Researcher: The target is a bacterial OsmC family peroxiredoxin: MVSIKYKKGENEIYNASGHQLHGSKSAGLTGLNPRELLEASLGLCVSITLSNILERDNIPFEDGELDIKVDASKTEGAGNRFTDFKVDFDFPDLDPKYKKKLKLLIERGCTISNTLKQGAKIELVDSSEGDADING

The starting nanobody, numbered sequentially along its chain, is: QVQLVESGGGLVQAGGTLKLSCAASGSTFSILEMAWYRQAPGKQRELVASIVSPEFIEYADSVKGRFTISKDNAENTLYLRMNSLKPEDTAVYYCKASAMEIFRLKDYWGQGTQVTVSS

Backbone model:
Amino acid sequence: MVSIKYKKGENEIYNASGHQLHGSKSAGLTGLNPRELLEASLGLCVSITLSNILERDNIPFEDGELDIKVDASKTEGAGNRFTDFKVDFDFPDLDPKYKKKLKLLIERGCTISNTLKQGAKIELVDSSEGDADING
Amino acid sequence: QVQLVESGGGLVQAGGTLKLSCAASGSTFSILEMAWYRQAPGKQRELVASIVSPEFIEYADSVKGRFTISKDNAENTLYLRMNSLKPEDTAVYYCKASAMEIFRLKDYWGQGTQVTVSS
């Protein structure tokens, strides 16, 4: 679970353990904006999936050898959403057939990718509804 | 979680044929890869065959050309068709599924089914 505390121009983002990340309204500020956070979520998921599979398959790699870039974009006329996510990754020199298998495994195994492909239920809940009974 | 149930084992004479089945249930959408392993008495468990897709299938050298792995995605059932069985194929056969559960790769195993090949 993450918490967002509004702060003018910059939001504070916390996980359950109290680790802080900065959010920003626009690109180029000190924090990541919502698009960049979505791109980062997908990129991190791909990175974890990729590293897990390489480790299972006993393929060595060093810190910094996996480089993943994610770009979210919108097809013209598509409305208020991103329609395309391009995941570009540079990984160790591998057999081309294994790379093709690896791409398939990443596509199947990335939770964020699966969530984006299928969509999800979003429920807005007012945490003060129990207190609102006073107005009853 | 994924649950795996094997069936189709038994006693067969050398040269015979068996078809093993493994029914997967639970969070089957998380499954990346499925496989058959076997363990003969006094030996380590070894890979027999694995499948990611019809394009990405692997066989142990000892079974290549004799065994065929396949998967029915609609029924979430893994198969192993074993032809030209030899006494050396005698083992407990296990179904394995490797699944990605929110940033964690996890292996699930069935209870196994005995295959005995008599000479």

Where do they meet?

Modeller: On target helices rich in lysine and arginine, with exposed hydrophobic side chains. Every structure and outcome here is computed, and no binding has been measured. In CDR1, binder L32 lies against target R108 and G109, while E33 forms salt bridges with target R56 and K101. CDR2 covers the target stretch from K97 to R108, and CDR3 reaches that from C45 to R56. Each variant is compared with the parent sequence, the best design up to that point.

Researcher: What does L32Y+F56Y+F103L+L105V do?

Modeller: It ranks far worse, with no reliable placement on the target. All the replaced residues make contacts in the parent: besides L32, binder F56 rests on target K97, K100, K101 and L104, F103 on target C45 and I48, and binder L105 on target N52 and R56. Reshaping them together probably spoils the fit.

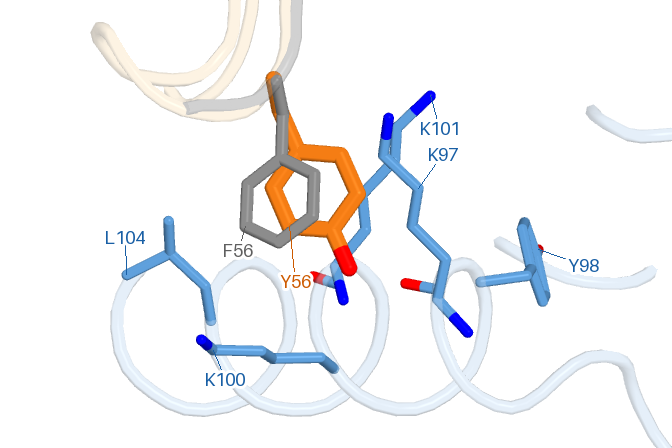
F56Y, laid onto the parent's pose, near target K97, K100, K101 and L104, with the old side chain gray, the new orange and target residues blue. These views use one predicted model apiece and draw its polar contacts as dashes; the text counts only contacts that most of the models share.

Researcher: And S53V+F56R+I102T+F103L?

Modeller: This ranks worse and has no dependable pose either. Binder S53 and I102 only graze the target, so the lost phenylalanines are likelier causes. Arginine at 56 would also bring positive charge among the target's lysines.

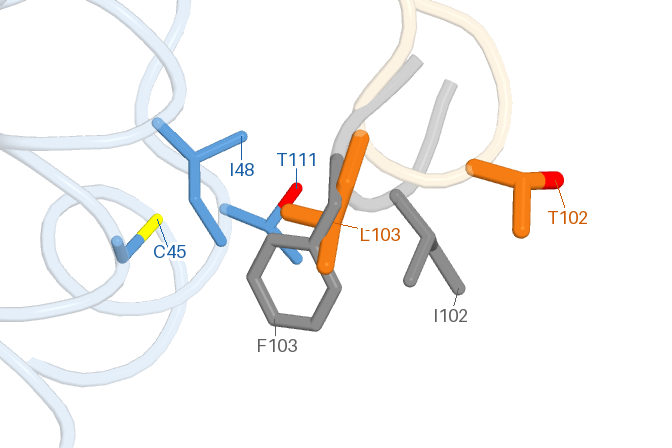
F103L and I102T with target C45, I48 and T111.

Researcher: How does T28V+L32I+E55S+E101M fare?

Modeller: It ranks better and becomes the parent sequence. Binder I32 keeps the backbone hydrogen bond to target R108, but its branched side chain packs against target L105 instead of G109, plausibly a better hydrophobic match. E55S gives up a salt bridge to target K100, while binder E58 gains one to K97 and binder I31 hydrogen-bonds to R108 through the backbone. Positions 28 and 101 make no lasting contact.

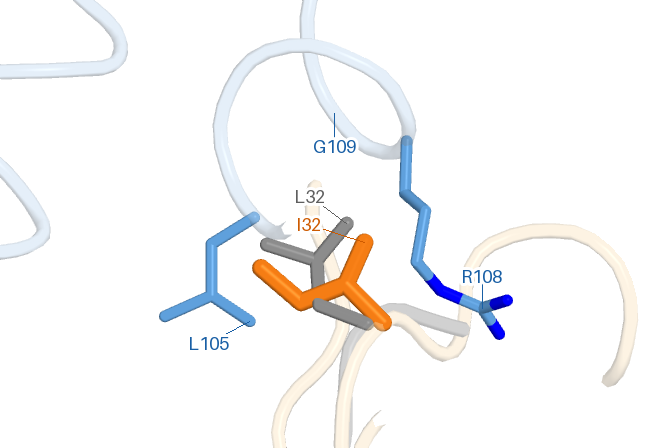
L32I with target L105, R108 and G109.

Researcher: What about E33D+F103W+L105R?

Modeller: Far worse, and the complex cannot be placed with confidence. Aspartate shortens the binder's reach toward target R56 and K101, tryptophan adds bulk against C45 and I48, and arginine replaces a leucine lying on N52, I53 and the positive R56. Any of these could be responsible.

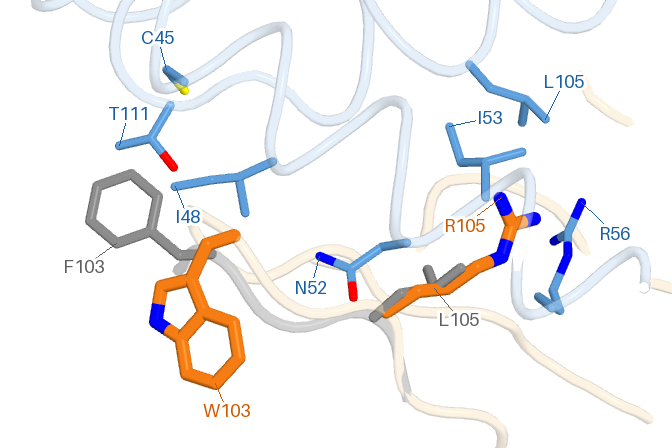
F103W and L105R, laid onto the parent's pose, with target C45, I48, N52, I53 and R56.

Researcher: Where does S53D+S98D+K106Y land?

Modeller: It ranks better, so these mutations carry forward. At binder 98 in CDR3, a hydrogen bond to target R56 becomes a salt bridge, which may explain the gain. D53 brushes target L104 and R108, and Y106 has no steady partner. Binder M100 now packs against target N52, although the backbone hydrogen bonds from I31 and F103 disappear.

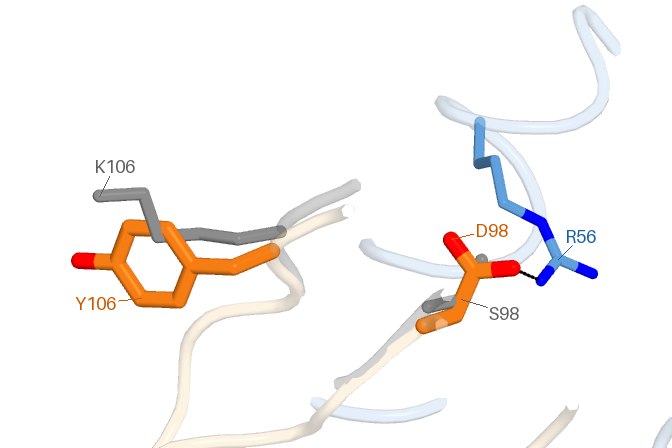
S98D and K106Y with target R56.

Researcher: And F29D+I102N+D107A?

Modeller: That ranks better and is the new parent sequence. Binder 102 loses its faint touch on target T111, and none of the new side chains holds a steady contact. The contacts do not explain the improvement.

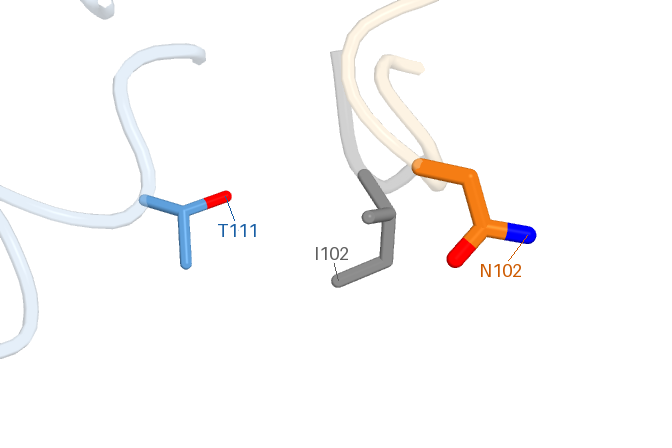
I102N with target T111.

Researcher: What happens on reverting with V28T+I32L+D53S?

Modeller: The variant ranks worse. Binder L32 returns to target G109, and both it and binder E33 lose their packing on target L105. Residue 28 stays out of contact and 53 stays marginal. This supports isoleucine at 32, without isolating it.

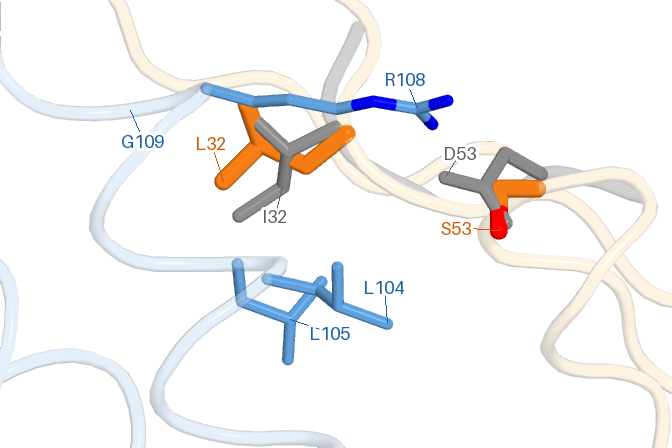
I32L and D53S with target L104, L105, R108 and G109.

Researcher: How about S55G+I57T+A107P?

Modeller: It ranks about the same, so the parent stays. Binder S55 only skims target K100 and L104, and 57 and 107 have no steady contact before or after. Binder F103 regains its backbone hydrogen bond to target N52, without evident benefit.

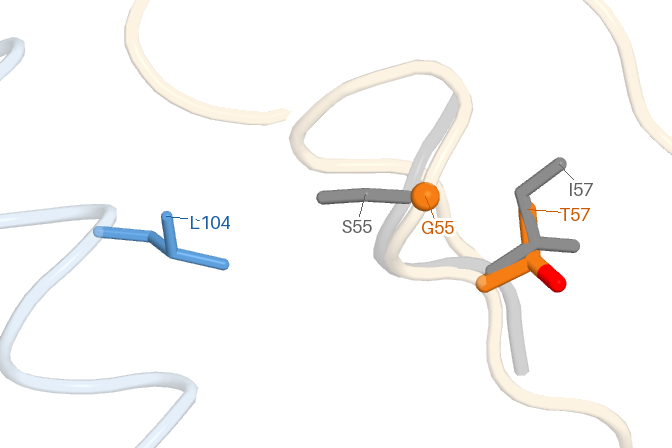
S55G and I57T with target L104.

Researcher: What comes of F56L+F103Y+L105I?

Modeller: It ranks far worse, conservative as the mutations look. Binder L56 no longer reaches target K97. Y103 still covers target C45 and I48 and adds a backbone hydrogen bond to N52, while I105 keeps its packing but loses its own bond to N52. Binder E33 also slips off target L105. Hydrophobicity alone seems insufficient here, and shape probably matters.

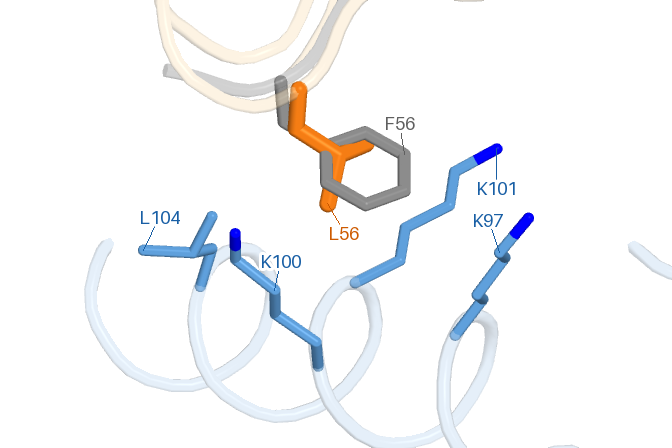
F56L with target K97, K100, K101 and L104.

Researcher: And E33R+F56I+D98E+R104P?

Modeller: This ranks far worse, with no trustworthy pose. E33R puts a positive charge where the parent pairs with target R56 and K101, so repulsion is plausible. The binder also loses its ring at 56, lengthens the acid at 98 and constrains CDR3 with proline, so the blame cannot be assigned.

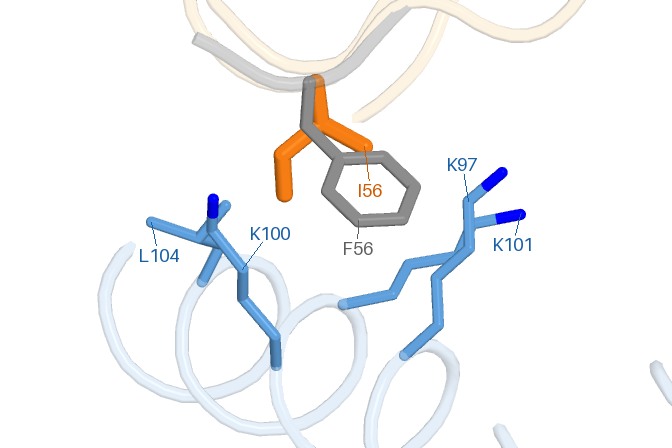
F56I, laid onto the parent's pose, with target K97, K100, K101 and L104.

Researcher: What does I32T+D53S+F56D+E58D give?

Modeller: A far worse ranking. Binder T32 loses target L105 and the backbone hydrogen bond to R108. D56 hardly touches the surface that phenylalanine covers, although D58 forms salt bridges with target K97 and K101. Lysines have long hydrocarbon stems as well as charged tips, and added charge apparently does not make up for the lost packing.

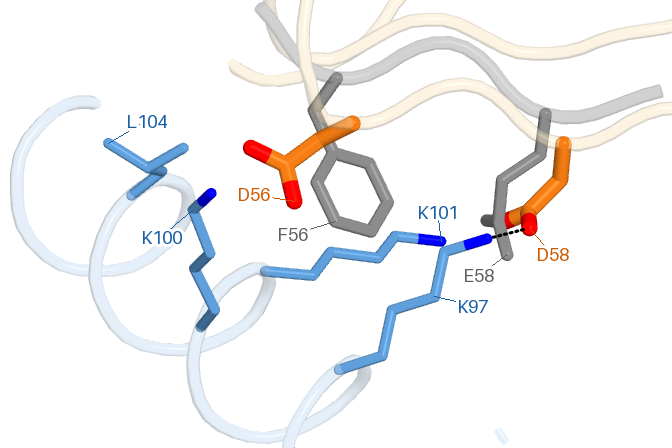
F56D and E58D with target K97, K100, K101 and L104.

Researcher: How does I31G+D98N+F103H compare?

Modeller: It ranks worse. Neutral N98 reduces the binder's salt bridge with target R56 to a hydrogen bond. The more polar H103 makes a backbone hydrogen bond to target N52 but stops packing on C45 and I48. Either loss could matter, while binder 31 just grazes target R108 in both designs.

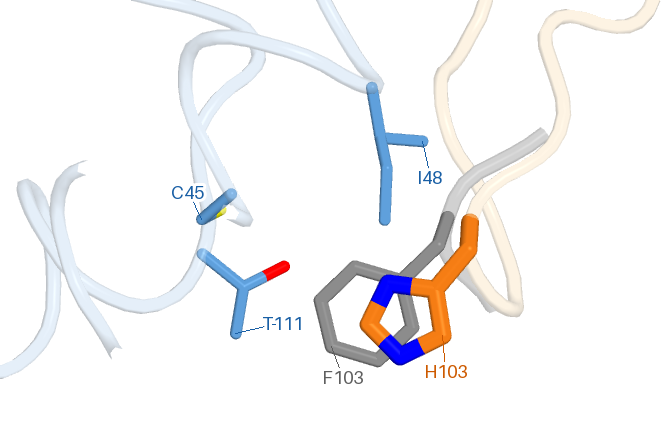
F103H with target C45, I48 and T111.

Researcher: And I32F+E58Q+D98M?

Modeller: That one ranks far worse. Binder Q58 and M98 give up salt bridges to target K101 and R56. F32 still lies on target L105 and R108 but loses the backbone hydrogen bond, and binder L105 loses its contact with target I53 and its bond to N52. A new salt bridge from binder D53 to target R108 seems too little compensation.

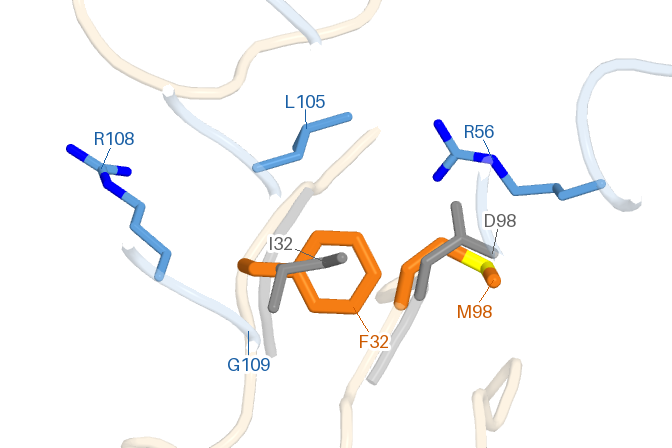
I32F and D98M with target R56, L105, R108 and G109.

Researcher: What about E33D+S55A+F56Y+F103G?

Modeller: It ranks worse. The shorter binder D33 holds target R56 but not K101, Y56 loses target K100, and G103 has no side chain to cover target C45 and I48. A55 remains marginal. Binder M100 picks up target I48 and I32 picks up target I53, which may soften the loss.

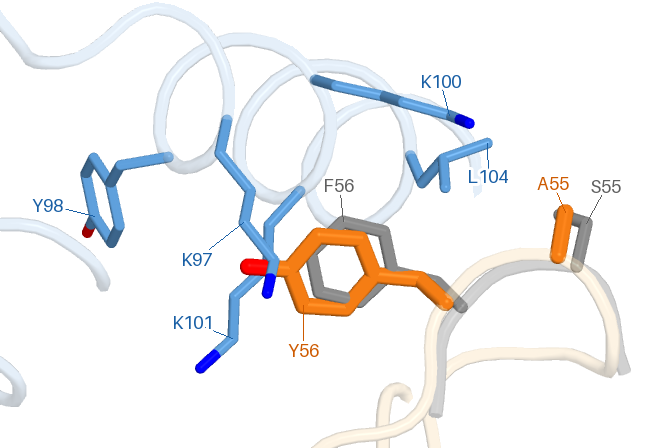
F56Y and S55A with target K97, K100, K101 and L104.

Researcher: How does D53I+S55E+M101E+A107S do?

Modeller: Its rank is essentially unchanged, and the parent stays. Binder I53 packs against target L104 and R108, which aspartate only brushes, and I31 regains its backbone hydrogen bond to R108. E55, E101 and S107 find no steady partner. Extra contact at the edge does not necessarily help.

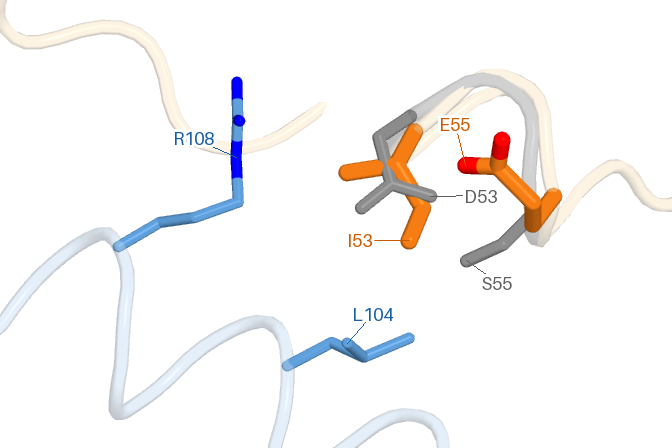
D53I and S55E with target L104 and R108.

Researcher: Which design is best overall?

Modeller: The one combining T28V+L32I+E55S+E101M, S53D+S98D+K106Y and F29D+I102N+D107A. It ranks far better than the start, and its predicted interface is moderately confident. Its sequence is: QVQLVESGGGLVQAGGTLKLSCAASGSVDSIIEMAWYRQAPGKQRELVASIVDPSFIEYADSVKGRFTISKDNAENTLYLRMNSLKPEDTAVYYCKADAMMNFRLYAYWGQGTQVTVSS

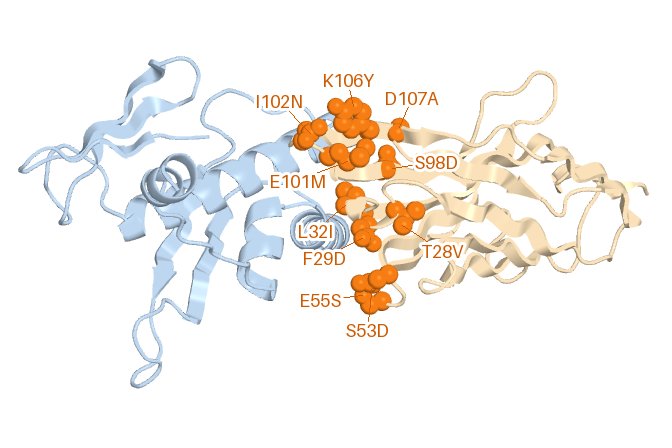
The whole final complex, with the target pale blue, the binder pale orange and side chains that differ from the start as orange spheres.

Researcher: What does this target want from a binder?

Modeller: The predictions favor hydrophobic packing supported by well-placed acids, though mutations always come in groups, so individual preferences are inferences. On the binder, they favor phenylalanine at 56 across the target's lysine stems and L104, phenylalanine at 103 on target C45 and I48, and leucine at 105 against target N52, I53 and R56. Isoleucine suits 32, beside target L105 and R108. Binder V52 and M100 add packing but are never varied.

The favored acids are binder E33 facing target R56 and K101, D98 facing R56, and E58 facing K101. Binder 53, 55, 57, 101 and 107 appear more tolerant. The predictions argue against neutralizing or reversing those acids, putting positive charge near target R56 or the lysines, and replacing the packing residues, even with close relatives.